# Reading mutations in a minibinder against a Lentisphaera phosphatase

Target, a protein-tyrosine-phosphatase from Lentisphaera (possibly one domain of it): MMNILFVCNANSCRSPMAAAFFNHLCTQNKITGVAAVSAGTQAEEGAPASQLAVALMANLGVVIENHISRRVTAEMVSDCEAIFCMEKAQLNELTKDFPEAKEKARLLLTLLDSKLGVEDPVGGDDEMYQQCFLNMMPALAELSDRIIRSR

Starting minibinder, 93 residues: EELEAFFKNPDNRKEFLRLFVEVYLLLREYPRNGMSEDEFEKRLIEIFKEHPELEEFFQEYLEENPDSDDGPEVAKQYLQKFFRAYFEARQRQ

Structure prediction before any mutation:
């Protein structure tokens, strides 16, 4: 099983959406042996996903309503093959706290040859959450394509 | 203009988001899987069946651009035009 870890700050919107949508792409493309999970560098353990993220994903046929926020652990870093951070702040914090992550972690949007981060939509309306997802979706599609090509 | 008015309704914007994601993913799949243009158009039609009002705009777009026989390029241009109208409608509210 190839495990991919998506990391944001709170693990309540960006990384749960990324992981769930990526897993959705894997199902649609019949990619087996790959699973994505998510965590946050500053997550409140046990917190639910943002209601706006849940609604957005449901509109796309993707379920995250049962998501439980989790802080990044050394076990998560050890068990995954790749880590995608939403912003530089999480990448820097992650690699500082877990040196093993230096070999595995990068910014999500580098999949699109971009140095930009994915801005936190928290505090915004549903349109801001939609834009956040739209900024991530091409990178998630690219990742699934790379996995397909590697096989 | 009619497109921008259509997108002033948030429900229509959510509907377009679903369509956009579906068509975007199809456009990525098309060149990699050896899919014929006929198969691409068939799947595009299947996607639009779930989005009847947006399908009407797509058919209108096809009538205004009758010279195109490149289905993937037409779909790409359609998405670009409609996403621009979507974004402009969103900003004016």

The site is a helical surface of the target. Its nonpolar residues F21, L25, L60, L134, M137 and P138 are accompanied by polar N59, Q130 and Q131 and acidic E127, E142 and D145. The binder meets it with helix 2, including positions 13 to 32, and with helix 5.

All structures and effects here come from computation, not from experiment. Each mutant is made from, and compared with, the best design so far, called the parent.

## Mutant 1

Up, down or flat: predicted binding after K to F at position 14 and R to Y at position 18?

Result: Down, sharply. In the parent, binder K14 makes a backbone hydrogen bond with target N59, and binder R18 hydrogen-bonds to and rests against that same residue. With aromatic rings at both helix 2 positions, the mutant cannot be placed reliably on the target, so neither mutation can be singled out. The parent stays.

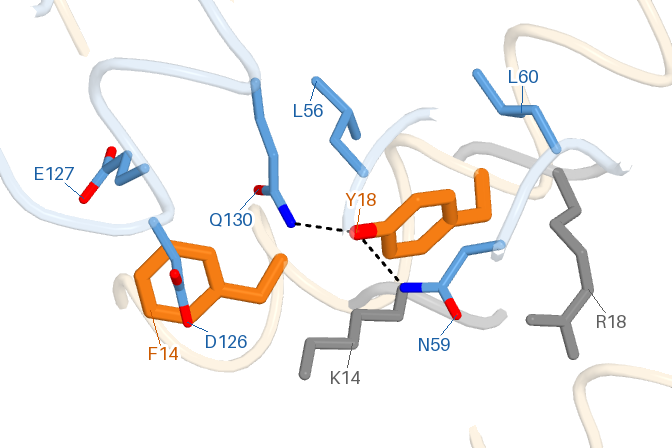
Binder K to F at position 14 and R to Y at position 18 near target N59, L60 and Q130, with old side chains gray, new ones orange and target residues blue. Here and below, any dashes link polar atoms that lie close in one sampled model; the text follows the consensus of the predictions, so the two can differ.

## Mutant 2

True or false: R to V at position 90 is predicted to cost the binder some of its binding.

Result: False; it gains predicted binding. On helix 5, binder R90 forms a salt bridge and a backbone hydrogen bond with target E127, plus a hydrogen bond to target Q131. V90 simply rests against E127. Those exposed polar bonds may not repay the cost of immobilizing a long, well-hydrated arginine. This mutant becomes the parent.

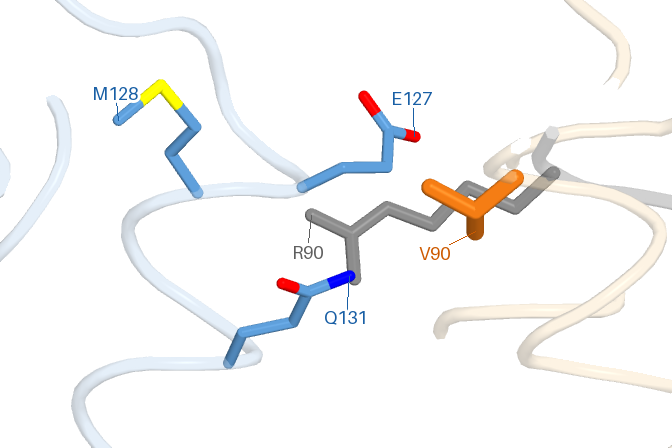
Binder R to V at position 90, beside target E127 and Q131.

## Mutant 3

Is the binder predicted to bind worse than its parent after R to Q at position 28 and Y to F at position 86?

Result: Yes, far worse, with no dependable placement on the target. Binder R28 lies against target A141 and E142 and forms salt bridges with E142 and D145, while binder Y86 hydrogen-bonds to target Q130. Glutamine lacks the charge and phenylalanine the hydroxyl, so either could be responsible. Neither is kept.

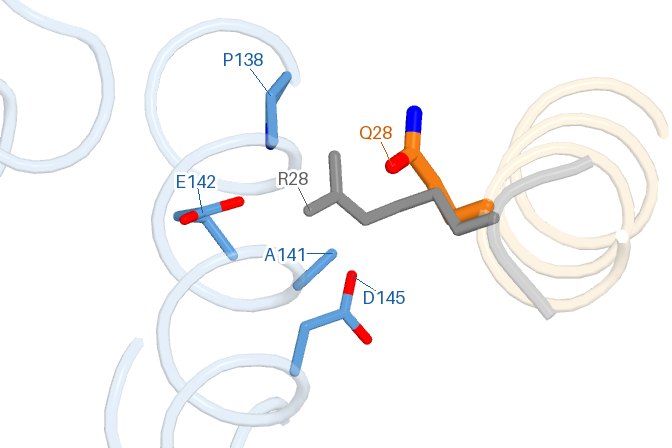
Binder R to Q at position 28 near target A141, E142 and D145, with the mutant laid onto the parent's pose.

## Mutant 4

Is predicted binding diminished by F to K at position 83?

Result: No, it is essentially undiminished. Binder F83, on helix 5, touches target L134, whereas K83 finds no lasting contact. Binder F87 now meets target L134 and Q131, which may make up for the lost ring. With no clear gain, F83 stays.

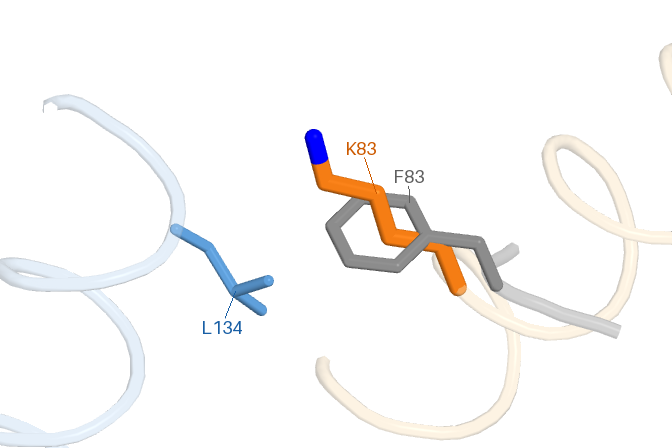
Binder F to K at position 83, near target L134.

## Mutant 5

Up, down or flat: predicted binding after K to D at position 14?

Result: Down, by a lot. Binder D14 keeps the backbone hydrogen bond with target N59 and also leans on that residue, but farther along the helix, binder R32 loses its contacts with target N29 and I148. A negative charge near target D126 may be unwelcome, and aspartate is also a poor helix former. K14 stays.

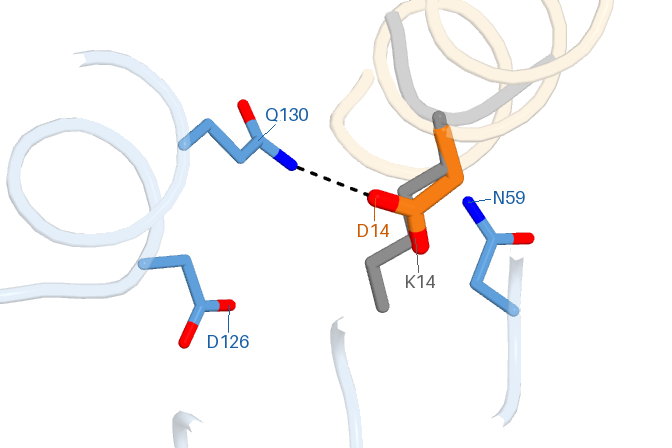
Binder K to D at position 14, near target N59, D126 and Q130.

## Mutant 6

True or false: R to A at position 28 with Y to F at position 86 is expected to cost binding.

Result: True, much predicted binding is lost, and the complex has no trustworthy arrangement. Alanine cannot reproduce binder R28's salt bridges to target E142 and D145, and F86 cannot make the hydroxyl bond to target Q130. Since mutant 3 also carries F86, the two positions remain entangled. The parent stands.

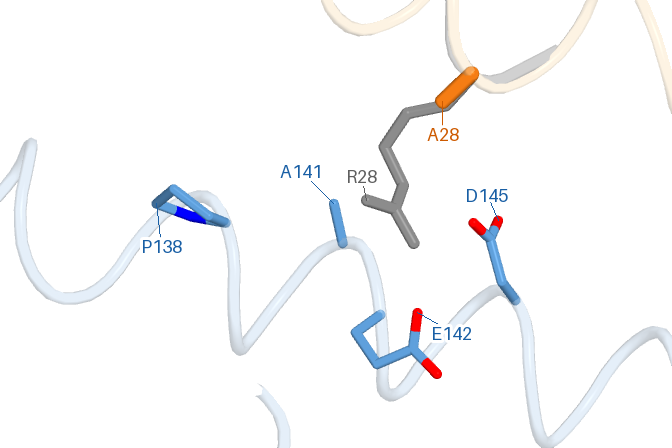
Binder R to A at position 28 near target A141, E142 and D145, with the mutant laid onto the parent's pose.

## Mutant 7

Is the binder predicted to bind worse than its parent after L to V at position 17 and F to D at position 87?

Result: No, it is predicted to bind better. Binder L17 reaches target L56, L60, Q130 and L134; the smaller V17 keeps only Q130 and L134. Binder F87 just grazes target Q131, whereas D87 hydrogen-bonds to it. Relieved crowding or a better polar match could explain the gain, but the mutations are not tested apart. Both pass into the new parent.

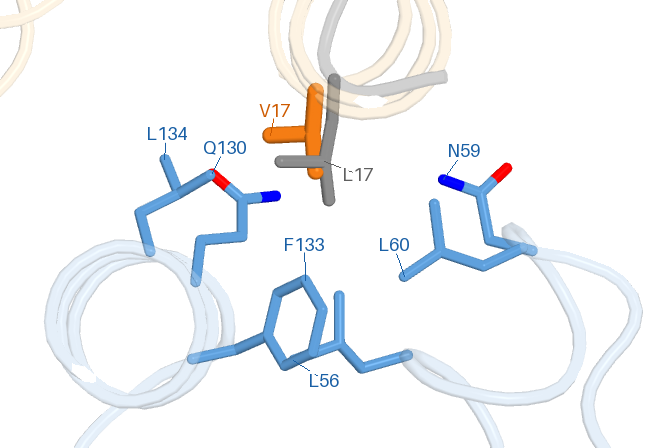
Binder L to V at position 17, among target L56, L60, Q130 and L134.

## Mutant 8

Is predicted binding diminished by L to I at position 25?

Result: Yes, greatly diminished. The binder's residue 25, on helix 2, touches the target's own L25 both before and after, so the contacts do not explain the drop. Isoleucine branches closer to the backbone and may suit the helix or this surface less well. The binder keeps leucine.

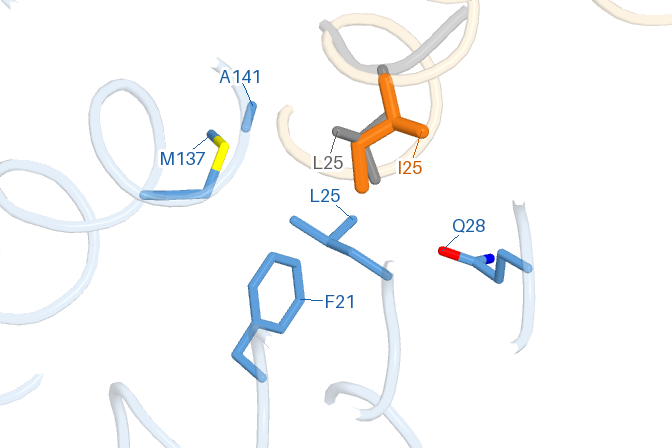
Binder L to I at position 25, near target F21, L25 and M137.

## Mutant 9

Up, down or flat: predicted binding after Y to R at position 86?

Result: Far down. Binder Y86 hydrogen-bonds to target Q130, while R86 instead lies against target E127 and bonds to Q131. Some new contacts appear, such as binder V21 with target F133, but binder R18 leaves target N59 and binder R32 loses its bond to target N29. Replacing the ring seems to shift how the whole binder sits. Y86 stays.

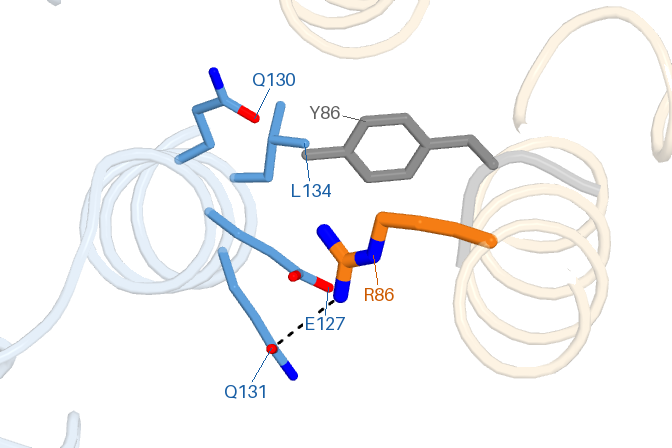
Binder Y to R at position 86, near target E127, Q130, Q131 and L134.

## Mutant 10

True or false: N to Y at position 33 is predicted to cost some binding.

Result: False; predicted binding is retained at about the same level. Binder N33, on helix 2, has no regular partner, and Y33 reaches target I148. Its neighbor R32, however, gives up target I148 and N29, gaining a salt bridge with target E142 while approaching the like-charged R149. This looks like an even trade, and N33 stays.

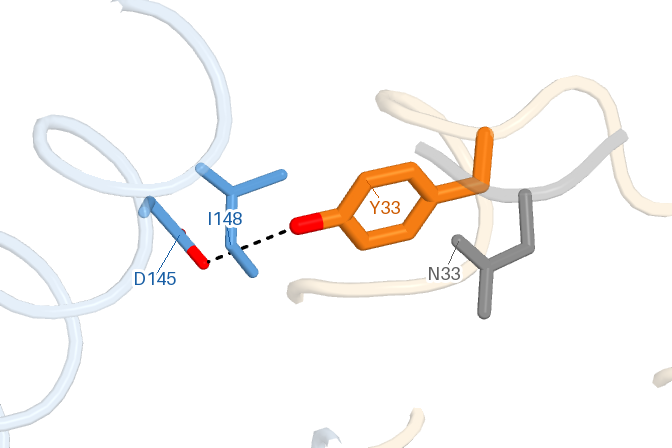
Binder N to Y at position 33, near target D145 and I148.

## Mutant 11

Is the binder predicted to bind worse than its parent after Y to L at position 86?

Result: Yes, much worse. Binder L86 cannot hydrogen-bond to target Q130 and only brushes Q131. Binder L79, F82 and F83 pick up contacts, but binder R18 and R32 lose their hydrogen bonds to target N59 and N29. As with arginine, the interface rearranges, suggesting that tyrosine's shape helps seat both helices. The mutation is dropped.

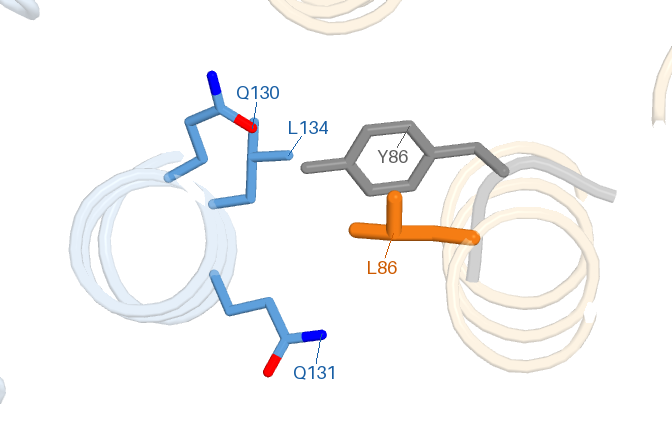
Binder Y to L at position 86, near target Q130, Q131 and L134.

## Mutant 12

Is predicted binding diminished by R to F at position 18?

Result: No, it is about unchanged. Binder F18 gives up arginine's hydrogen bond to target N59, keeps touching N59 and L60, and adds L56. Binder V21 moves from target F21 to M137, and binder Y86 switches its hydrogen bond from target Q130 to Q131. The polar bond at position 18 appears replaceable, but the ring brings no clear gain and is not kept.

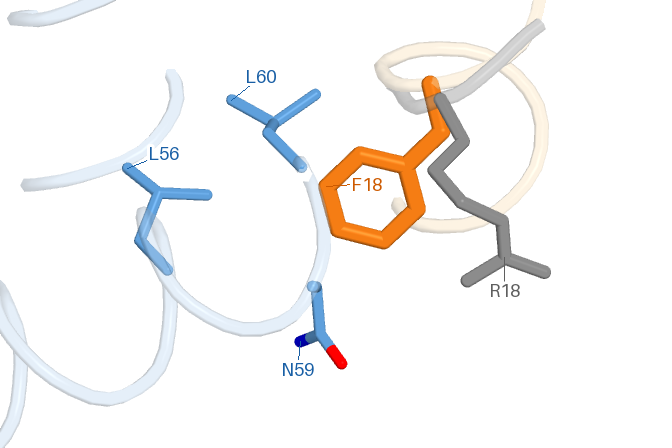
Binder R to F at position 18, near target L56, N59 and L60.

## Mutant 13

Up, down or flat: predicted binding after K to Y at position 14 and Y to N at position 86?

Result: Steeply down. Binder Y14 retains the backbone bond with target N59 and spreads over L56, N59 and D126. Binder N86 loses the bond to target Q130 and hardly reaches E127. Binder R18 and R32 again lose their hydrogen bonds. That echoes mutants 9 and 11, though position 14 may also contribute. Both mutations are discarded.

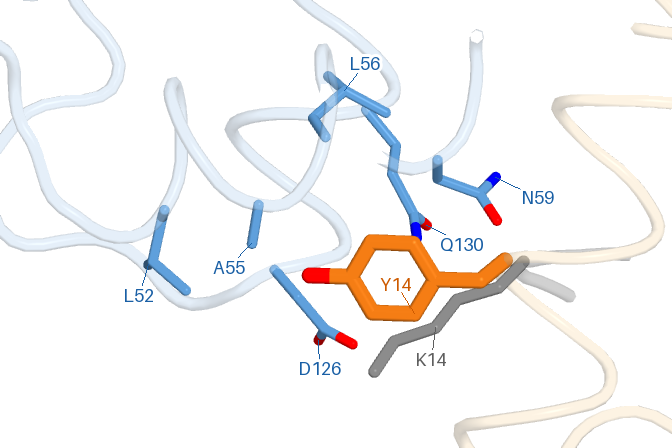
Binder K to Y at position 14, near target L56, N59, D126 and Q130.

## Mutant 14

True or false: R to L at position 18 is expected to cost some binding.

Result: False; predicted binding improves. Binder L18 still lies against target N59 and L60, without arginine's hydrogen bond. Binder V21 gains target F133, binder L25 gains target F21, and binder K14 trades its N59 bond for contact with target Q130. Binder Y86 loses its Q130 bond and V90 leaves target E127. Leucine may let helix 2 settle onto the nonpolar surface better than the bulkier arginine or phenylalanine does. This mutant is the new parent.

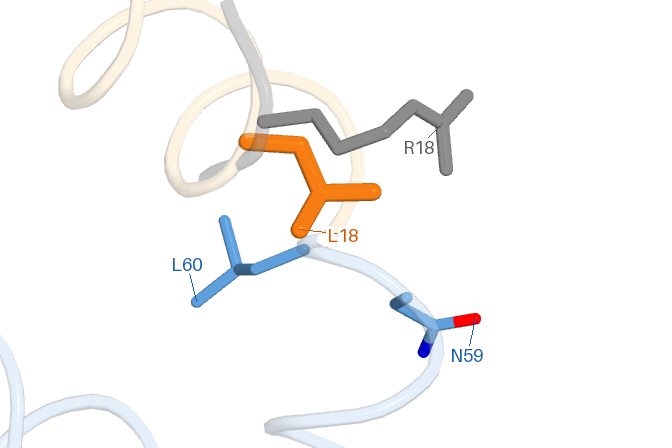
Binder R to L at position 18, beside target N59 and L60.

## Mutant 15

Is the binder predicted to bind worse than its parent after R to Q at position 43?

Result: Yes, far worse. Binder position 43 is on helix 3, and neither side chain makes lasting contact with the target. The contacts offer no explanation; an effect on the binder's own fold or charge is only a guess. R43 stays.

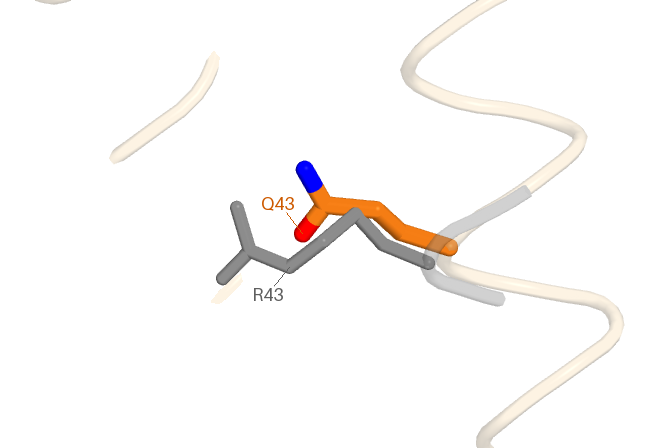
Binder R to Q at position 43, with no target residue close enough to draw.

## Mutant 16

Is predicted binding diminished by P to K at position 10 together with K to D at position 14?

Result: Yes, diminished. Binder P10 has no steady partner, while K10 forms a salt bridge with target D126. Binder D14 replaces lysine's contact with target Q130 by a hydrogen bond and makes a backbone bond with N59. Meanwhile binder L18 leaves target N59, and binder L25 leaves target F21. The drop is milder than in mutant 5, but the parents differ, so K10 cannot be credited. Neither is kept.

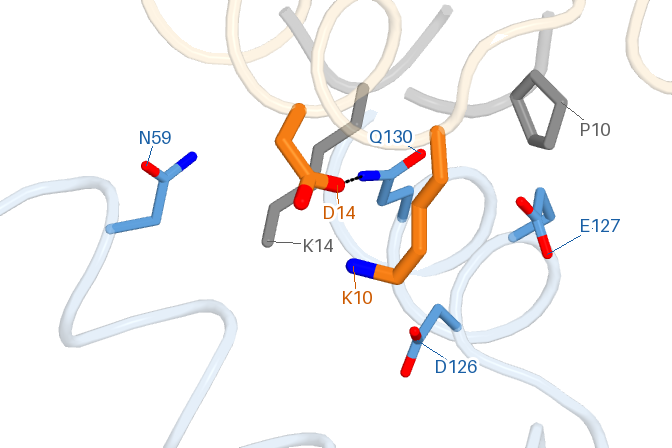
Binder P to K at position 10 and K to D at position 14, near target N59, D126 and Q130.

## Mutant 17

Up, down or flat: predicted binding after L to N at position 18 and Q to R at position 93?

Result: Flat. Binder N18 exchanges leucine's contacts with target N59 and L60 for a hydrogen bond to the N59 backbone. At the binder's tail, R93 replaces a hydrogen bond to target E127 with salt bridges to D125 and E127. Binder V21 and L25 lose target F133 and F21, respectively. Polar gains may offset nonpolar losses, though the separate effects are unknown. The parent remains.

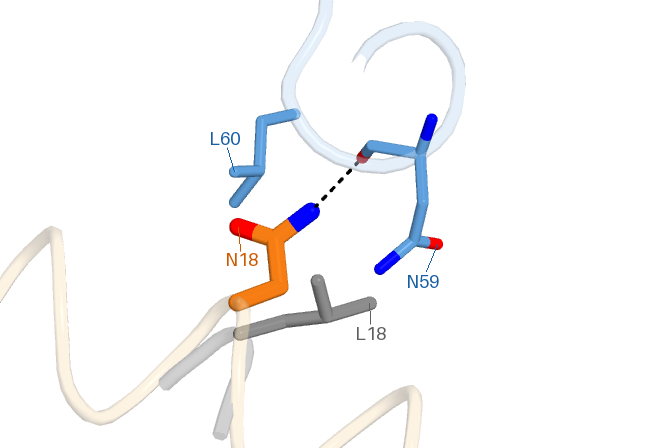
Binder L to N at position 18, beside target N59 and L60.

## Mutant 18

True or false: F to M at position 20 is predicted to cost some binding.

Result: True, and the predicted loss is large. Binder F20, on helix 2, covers target L134 and M137, while M20 reaches only L134. A broad, rigid ring probably fills this patch better than a thin, flexible chain. F20 stays.

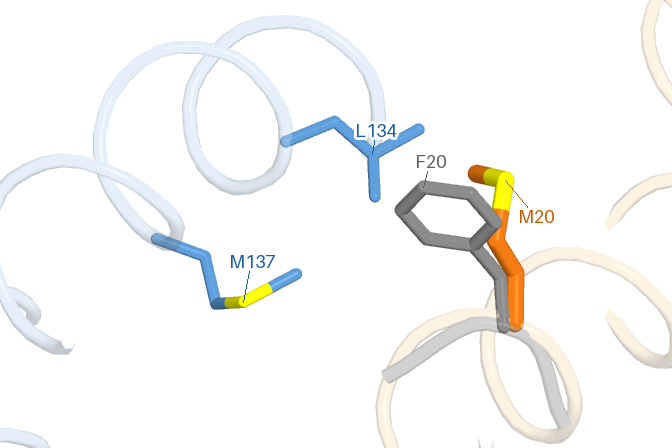
Binder F to M at position 20, beside target L134 and M137.

## What this target wants

The best design is mutant 14, predicted to bind far better than the start, with a confidently modelled interface. It carries L to V at position 17, R to L at position 18, F to D at position 87 and R to V at position 90.

Its sequence: EELEAFFKNPDNRKEFVLLFVEVYLLLREYPRNGMSEDEFEKRLIEIFKEHPELEEFFQEYLEENPDSDDGPEVAKQYLQKFFRAYDEAVQRQ

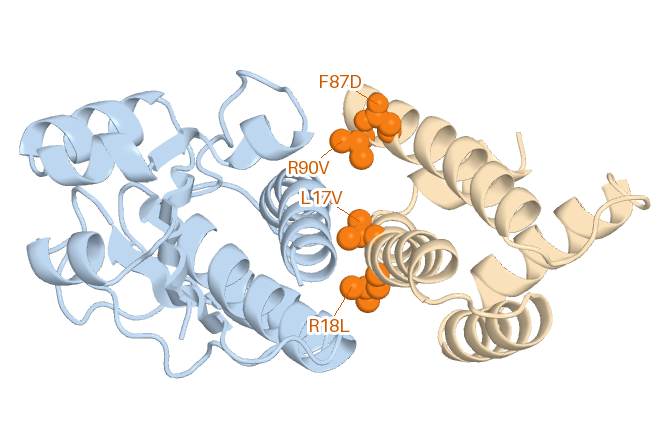
The whole final complex, with the target pale blue, the binder pale orange and the side chains that differ from the start as orange spheres.

The predictions favor a nonpolar face on binder helix 2, formed by V17, L18, F20, V21, Y24 and L25, against target F21, L25, L60, F133, L134, M137 and P138. Shape matters: they prefer leucine at 18, phenylalanine over methionine at 20, and leucine over isoleucine at 25. Binder V21 and Y24 are untested.

Positive side chains flank this face. Binder R13 pairs with target E127, R28 with E142 and D145, and R32 with D145, although none is tested alone. Lysine is favored at binder position 14.

On helix 5, the predictions favor tyrosine at 86, which ends up against target L134 and hydrogen-bonded to Q131, and valine over arginine at 90. Binder D87 is supported only together with V17.

They argue against aspartate at 14, arginine or leucine at 86, changing R28 and Y86 together, and assuming that a distant residue such as binder R43 is free to vary. Extra hydrogen bonds and salt bridges do not reliably improve predicted binding here; a well-seated nonpolar face appears to matter more.